The target is an oxidoreductase from Gammaproteobacteria.

Target sequence: MEASTLTFQELFRPGSASNGCTVAERCSSDFLINERSLLNAIVMADGGHSDFMGCFVKGFLEQNKQSNSRLLLREPAETESGRILLYICPECGDIGCGAYAVSVRQNDDFFTWDSFAYENGYEEPRIIEGVGPFTFEKHAYEAVINDAATF

Starting minibinder sequence: GKRIERYRATPNIEGKNRYGVLRINEEEEDYISIVFKQFGEKPISAKVKSEEEVKEVMKKYKVIEKLN

In silico complex, binder last:
């Protein structure tokens, strides 16, 4: 099995304000798997909208600590399905607006991301076909997840 | 099943007029829970017992779309 590379890039969401309504500016993480946007791959495969932010969000230390711990399998996932949220609502951060999530497992040498899904916390997860599985060398994965947590 | 409604909404509060999720669901003992959540903010919640009270709480929000 060939391991994939994992890095991340800034996912910038412009904010705006008009007529008493504010759209929040967000700077968050988009994962790059083999140098290609994971969010773009998921959205293209699912056919849904693309207004998401990553699970590491600049300026939100508790969010980033929780995402780090979950993606390193040091804390349980927050979903009933066991999937870890990767892309969340930029306004609320709550699964209720819909999120993209992934099952994470590890062995001695690798972490694997598998079974990507759209989840909203009240319907059965919608499995997204054609994305993954991806396998990452353990130390490279841990370095990236730790680096993203300081975002 | 139990009532679960979710809306993308903005509160009508100066400095907090940005999108969040407004959830309305039934609780045990016939309570209706109304929770508004914005990323990075403390949730705003209410528990009420009637549709009339739900309507009064809902007046504090501009609903953009239903999510379910």
């Amino acid at each position: 099995m060939e391991a994939s590379t994992l890095t991340f890039q800034e996912l910038f969401r412009p904010g705006s304000a008009s007529n008493g309504c504010t759209v929040a500016e967000r700077c968050s993480s988009d994962f790059l798997i083999n140098e290609r946007s994971l969010l773009n791959a998921i959205v293209m495969a699912d056919g849904g909208h693309s207004d998401f932010m990553g699970c590491f969000v600049k300026g939100f230390l508790e969010q980033n600590k929780q995402s780090n711990s979950r993606l390193l399998l040091r804390e349980p996932a927050e979903t009933e399905s066991g999937r870890i949220l990767l892309y969340i609502c930029p306004e609320c951060g709550d699964i209720g607006c819909g999120a993209y999530a992934v099952s994470v497992r590890q062995n001695d040498d690798f972490f694997t991301w598998d079974s990507f899904a759209y989840e909203n916390g009240y319907e059965e997860p919608r499995i997204i076909e054609g994305v993954g599985p991806f396998t990452f060398e353990k130390h490279a994965y841990e370095a990236v997840i730790n680096d993203a947590a300081t975002f | 099943g139990k009532r679960i409604e979710r809306y993308r909404a903005t509160p009508n509060i100066e400095g907090k007029n940005r999108y969040g999720v407004l959830r309305i669901n039934e609780e045990e003992e016939d309570y209706i829970s109304i929770v508004f959540k914005q990323f990075g903010e403390k949730p705003i919640s209410a528990k009420v017992k009637s549709e009339e009270e739900v309507k009064e709480v809902m007046k504090k929000y501009k609903v953009i779309e239903k999510l379910n």

All structures and outcomes here are computed rather than measured, with effects on binding inferred from how the predicted interfaces rate.

What happens when the binder takes the substitutions R6E and F39R? The mutant ranks worse and is set aside. In the starting design, binder R6 rests on target G96 and Y122, while binder F39 nestles among target residues including M53, V57 and F60. A charge probably suits that greasy patch poorly, but the mutant cannot be placed reliably, and either substitution could be responsible.

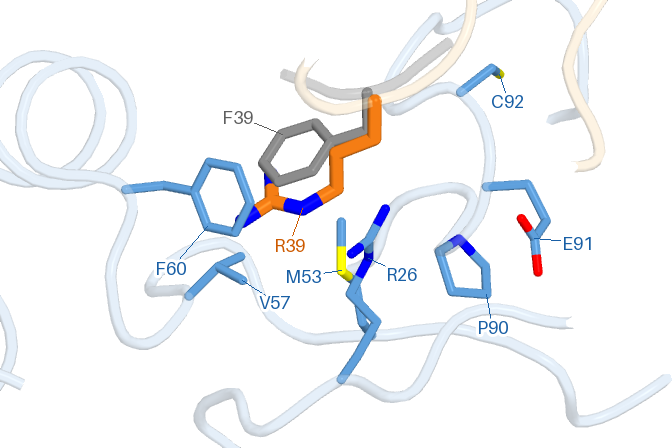
F39R, overlaid on the earlier pose near target M53, V57 and F60, with the old side chain gray, the new one orange and target residues blue. The close-ups each come from a single predicted structure, whose polar contacts are dashed; the discussion ignores those that don't recur across predictions.

Do Y19T and S45D make a difference? The ranking hardly moves, so the starting sequence remains the working design. Binder Y19 lay against target C21 and E91; threonine keeps the E91 contact and hydrogen-bonds to the backbone of target T22. Binder N17 loses its own backbone bond to T22, perhaps cancelling the gain. Binder position 45 has no lasting contact in either form.

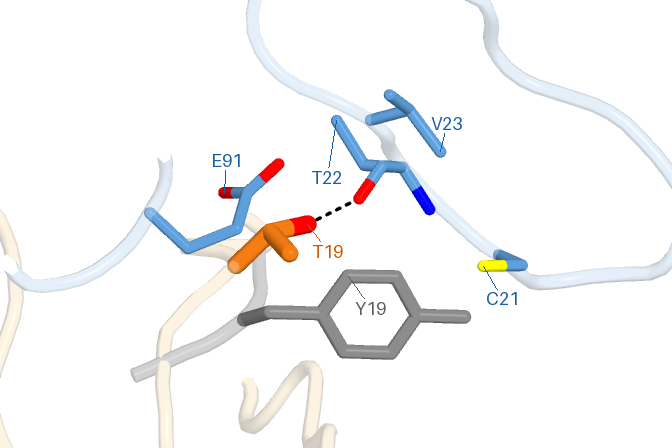
Y19T beside target C21, T22, V23 and E91.

What about Y19A with K37R? This mutant ranks better and becomes the working design. Binder A19 gives up the tyrosine's contacts, pairs backbone to backbone with target T22 and touches V23. Binder R37 keeps the lysine's salt bridge to target D94. A small side chain may let the binder's loop settle against the target strand, although the two substitutions are not tested separately.

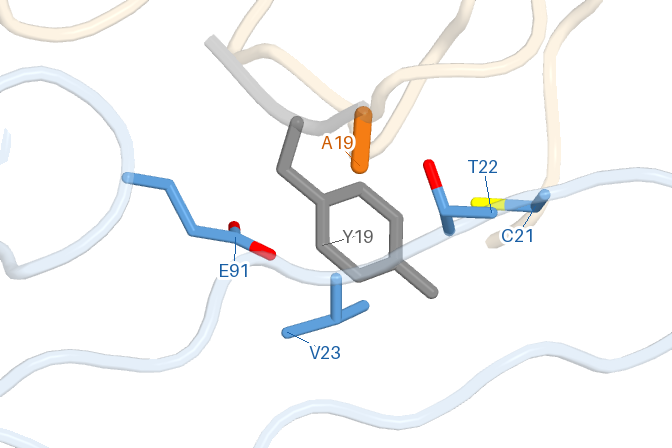
Y19A beside target C21, T22, V23 and E91.

How does the binder respond to N25I alone? It is predicted to bind far more tightly, and the substitution is kept. On the binder's second strand, N25 only grazed target Y122, whereas isoleucine sits against it, plausibly because a branched hydrocarbon suits an aromatic ring. Binder I4 also gains contact with target E123, and binder V21 with target E91.

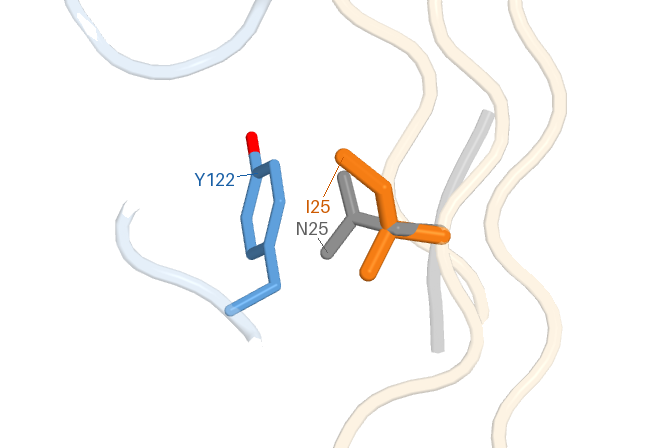
N25I next to target Y122.

Where do T10E and R23M lead? The predicted effect is strongly negative, and both are dropped. Binder T10 touched target C21, while binder R23 formed a salt bridge with target D94, lay on G96 and C97, and hydrogen-bonded to Y122. Methionine cannot replace those polar links, which may explain the fall, but the mutant has no dependable pose and T10E may contribute.

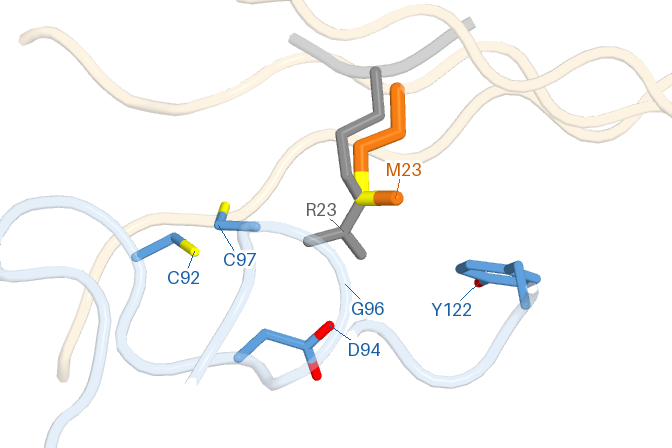
R23M among target D94, G96, C97 and Y122.

How do R37L and I64M fare? The modelled interaction gets weaker, so the working design stands. Binder R37 pressed against target C92 and paired with the charge of D94; leucine merely brushes them. Binder M64 touches target C21 just as isoleucine did. The likelier cost is therefore the loss of a positive side chain beside the target's acidic loop.

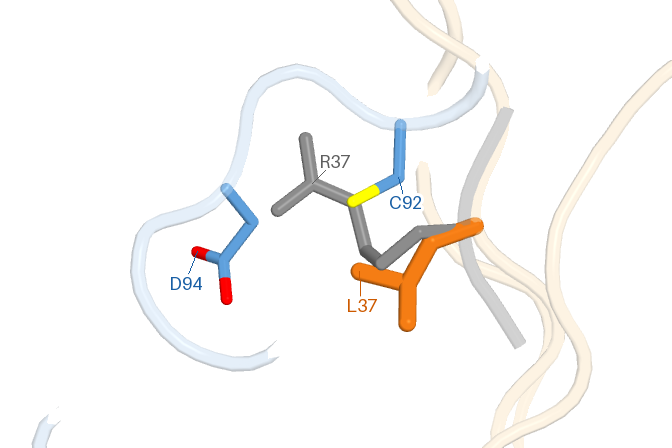
R37L near target C92 and D94.

What if R18L is combined with R37K? The predicted effect is positive, and both enter the working design. Binder R18 sat near target R26, another positive charge, whereas neutral leucine just skims target T22 and A24. The restored binder K37 hydrogen-bonds to the backbone of target C92 instead of bridging to D94, and binder R8 gains a salt bridge with target E91. Relief of repulsion is a plausible reason, though the credit cannot be divided.

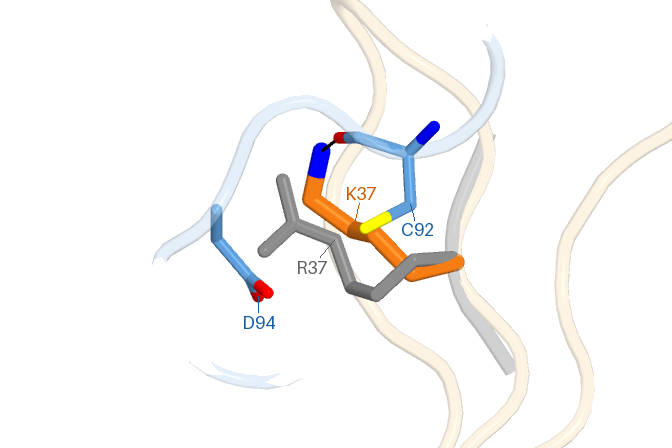
R37K near target C92 and D94.

What does A19Q do by itself? The mutant ranks worse, and alanine stays. Binder Q19 hydrogen-bonds to target E91 and the T22 backbone, but lacks alanine's backbone-to-backbone pairing with T22 and its contact with V23. The new polar links apparently do not repay the loss of that close fit.

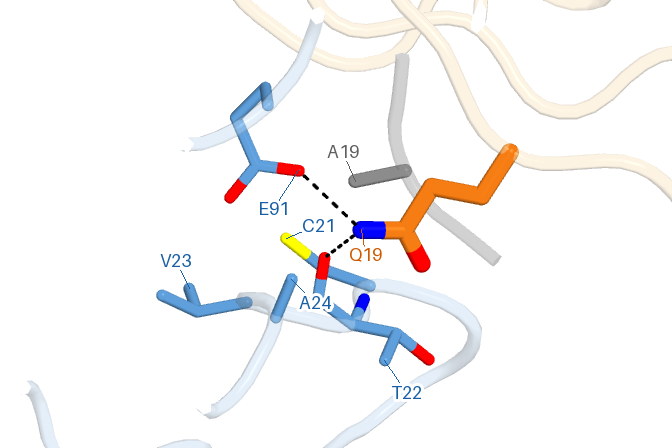
A19Q beside target T22, V23 and E91.

And A19H at the same spot? It is predicted to bind more weakly and is not kept. Histidine leans on target T22, but binder positions 17 and 19 both lose their backbone bonds to that residue, and binder T10 leaves target C21. This suggests that the loop fits more easily with a small side chain.

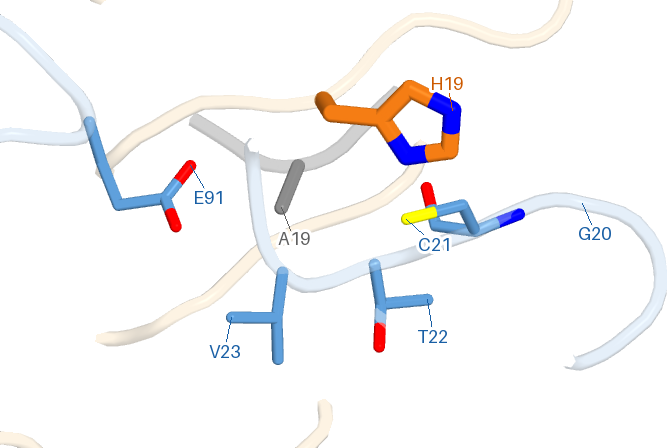
A19H beside target G20, C21, T22, V23 and E91.

Would E27L and Q38I shift the ranking? It stays about level, and neither is adopted. Binder L27 makes fuller contact with target Y122 than glutamate did, while binder position 38 remains at the fringe of target E91 and C92. Binder N17 and A19 lose their backbone bonds to target T22, possibly offsetting the added packing.

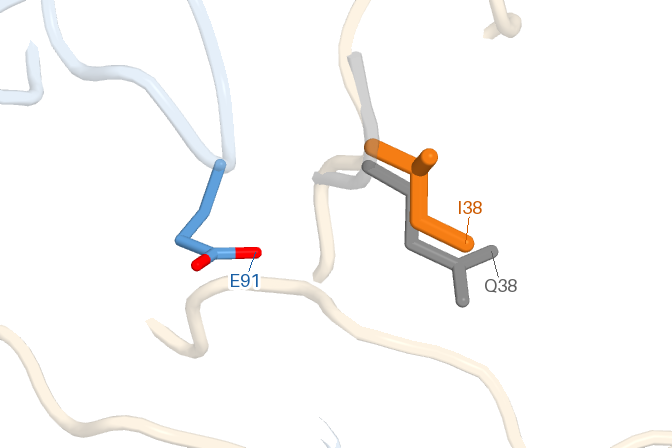
Q38I near target E91.

What follows from G20K with K37L? The modelled interaction gets much weaker, and the pair is discarded. Binder G20 lightly touched target E91, but lysine finds no stable partner. Binder L37 lies against target C92 and D94 without the hydrogen bond to the C92 backbone. Losing that bond may matter, as may replacing a compact glycine in the binder's second strand.

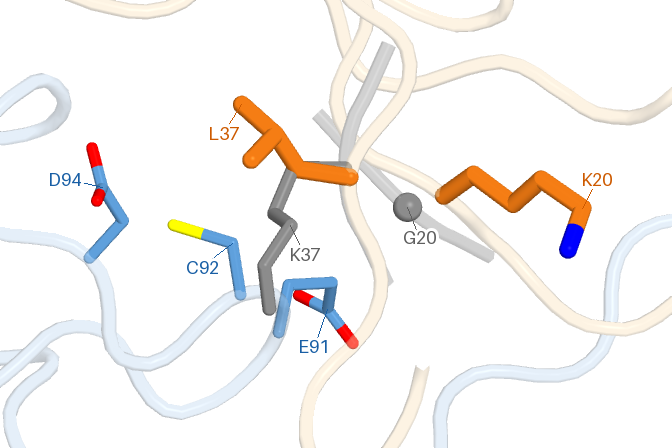
K37L and G20K near target E91, C92 and D94.

How do R6E and I25R compare with the working design? They rank worse and are left behind. Binder R6 hydrogen-bonded to the backbone of target C97, whereas glutamate, a poor donor, scarcely reaches G96 and C97. Binder R25 still meets target Y122, though it may be a less suitable partner than isoleucine. Either change could carry the cost.

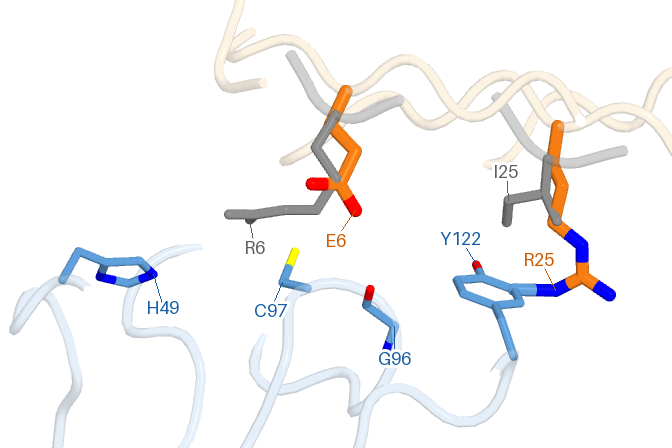
R6E and I25R with target H49, G96, C97 and Y122.

Is anything altered by E27F and K62H? The predicted effect is roughly neutral, leaving the working design as it is. Binder F27 settles against target Y122, which glutamate hardly reached, while binder H62 loses the lysine's hydrogen bond to the backbone of target N19. Gain and loss may simply balance.

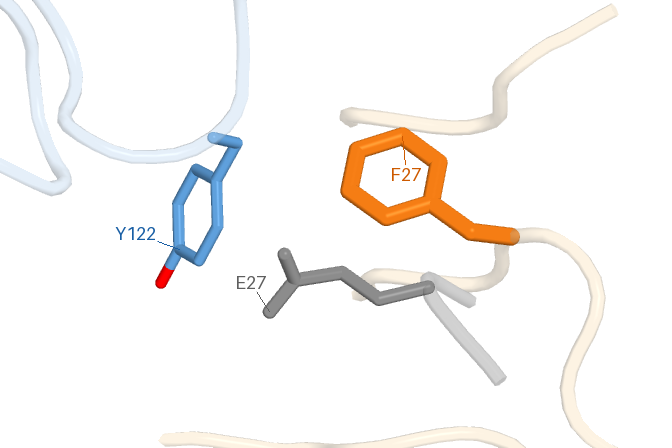
E27F next to target Y122.

What comes of P11V and E14D? The mutant ranks far worse and is rejected. Neither binder position holds a steady contact before or after, so their own contacts do not explain the result. Binder N17 does lose its hold on target G20 and T22, hinting at a change in the shape of the binder's loop.

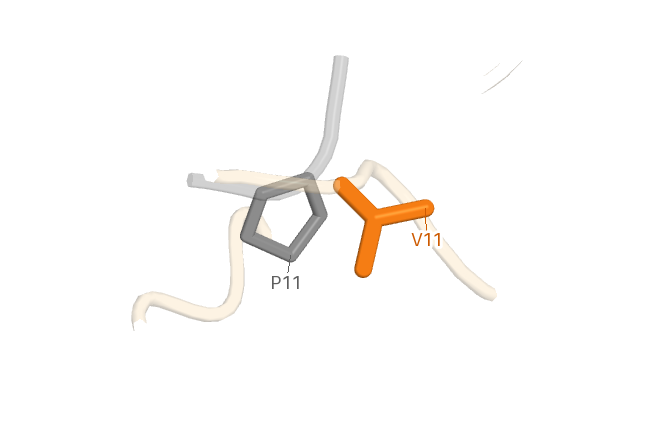
P11V on the binder, with no target residue close enough to be drawn.

How does R23K behave alongside Q38R? This mutant is predicted to bind far more weakly and is not carried forward. Binder K23 keeps the salt bridge to target D94 but loses arginine's contacts with G96, C97 and Y122, and binder I25 also parts from Y122. Binder position 38 remains peripheral. Charge alone thus seems insufficient at position 23, although Q38R cannot be ruled out.

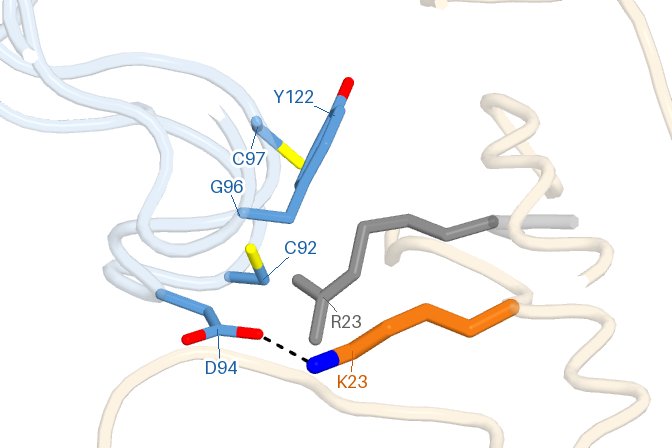
R23K among target D94, G96, C97 and Y122.

What happens if I4Y accompanies A19H? The predicted effect is strongly negative, and the working design is retained. Binder Y4 stays on target Y122 and trades E123 for N120 and a hydrogen bond to the G96 backbone. Binder H19 keeps the backbone pairing with target T22 this time. However, binder R8, T10 and R23 lose their links to target E91, C21 and Y122, respectively. The larger rings may displace their neighbours, and A19H already ranks worse alone.

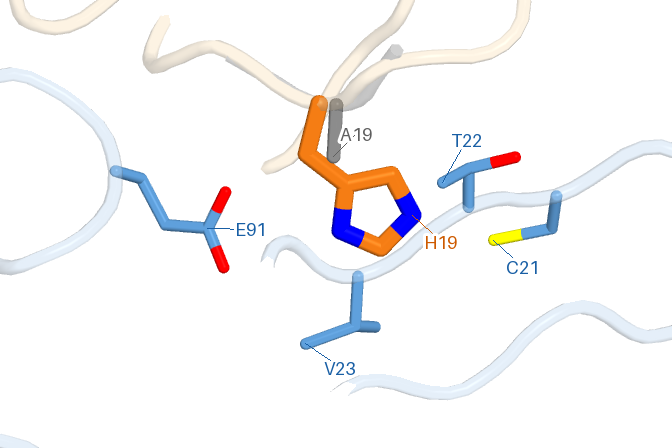
A19H beside target C21, T22, V23 and E91.

The best design overall carries R18L, Y19A and N25I, with position 37 back at lysine. It ranks far better than the start, and its interface is predicted with confidence.

Final sequence: GKRIERYRATPNIEGKNLAGVLRIIEEEEDYISIVFKQFGEKPISAKVKSEEEVKEVMKKYKVIEKLN

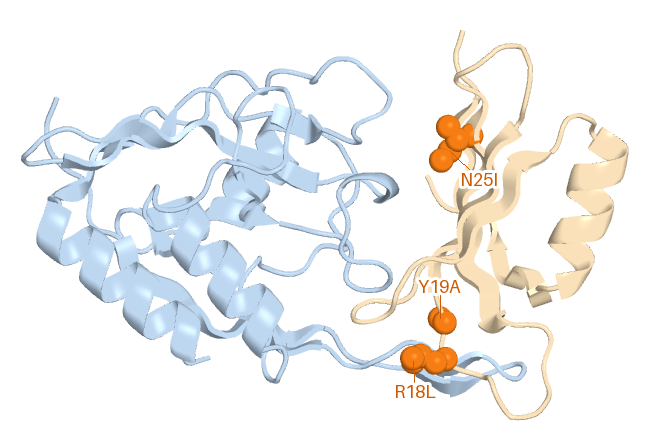
The whole final complex, with the target pale blue, the binder pale orange and the side chains that differ from the start as orange spheres.

For this target, the predictions favor hydrophobic packing in two places: binder F39 in the patch around target M53, V57 and F60, and binder I25, alongside I4, against target Y122. They also favor arginine at binder position 23, reaching target D94, G96, C97 and Y122 at once. Positive side chains at binder positions 6, 8 and 37 supply polar links to target C97, E91 and C92, respectively. Along the target strand at T22, the preference is for a small alanine at binder position 19, backbone pairing from binder N17, and an uncharged position 18 near target R26.

The evidence is clearest for binder A19 and I25, whose positions are varied alone; the rest relies on paired substitutions or modelled contacts. With that caution, the predictions argue against charge at binder positions 25 and 39, glutamate at 6, leucine at 37, bulkier residues at 4, 19 and 20, and replacing R23 even with lysine. They also favor leaving binder P11 and E14 in place, although neither steadily touches the target.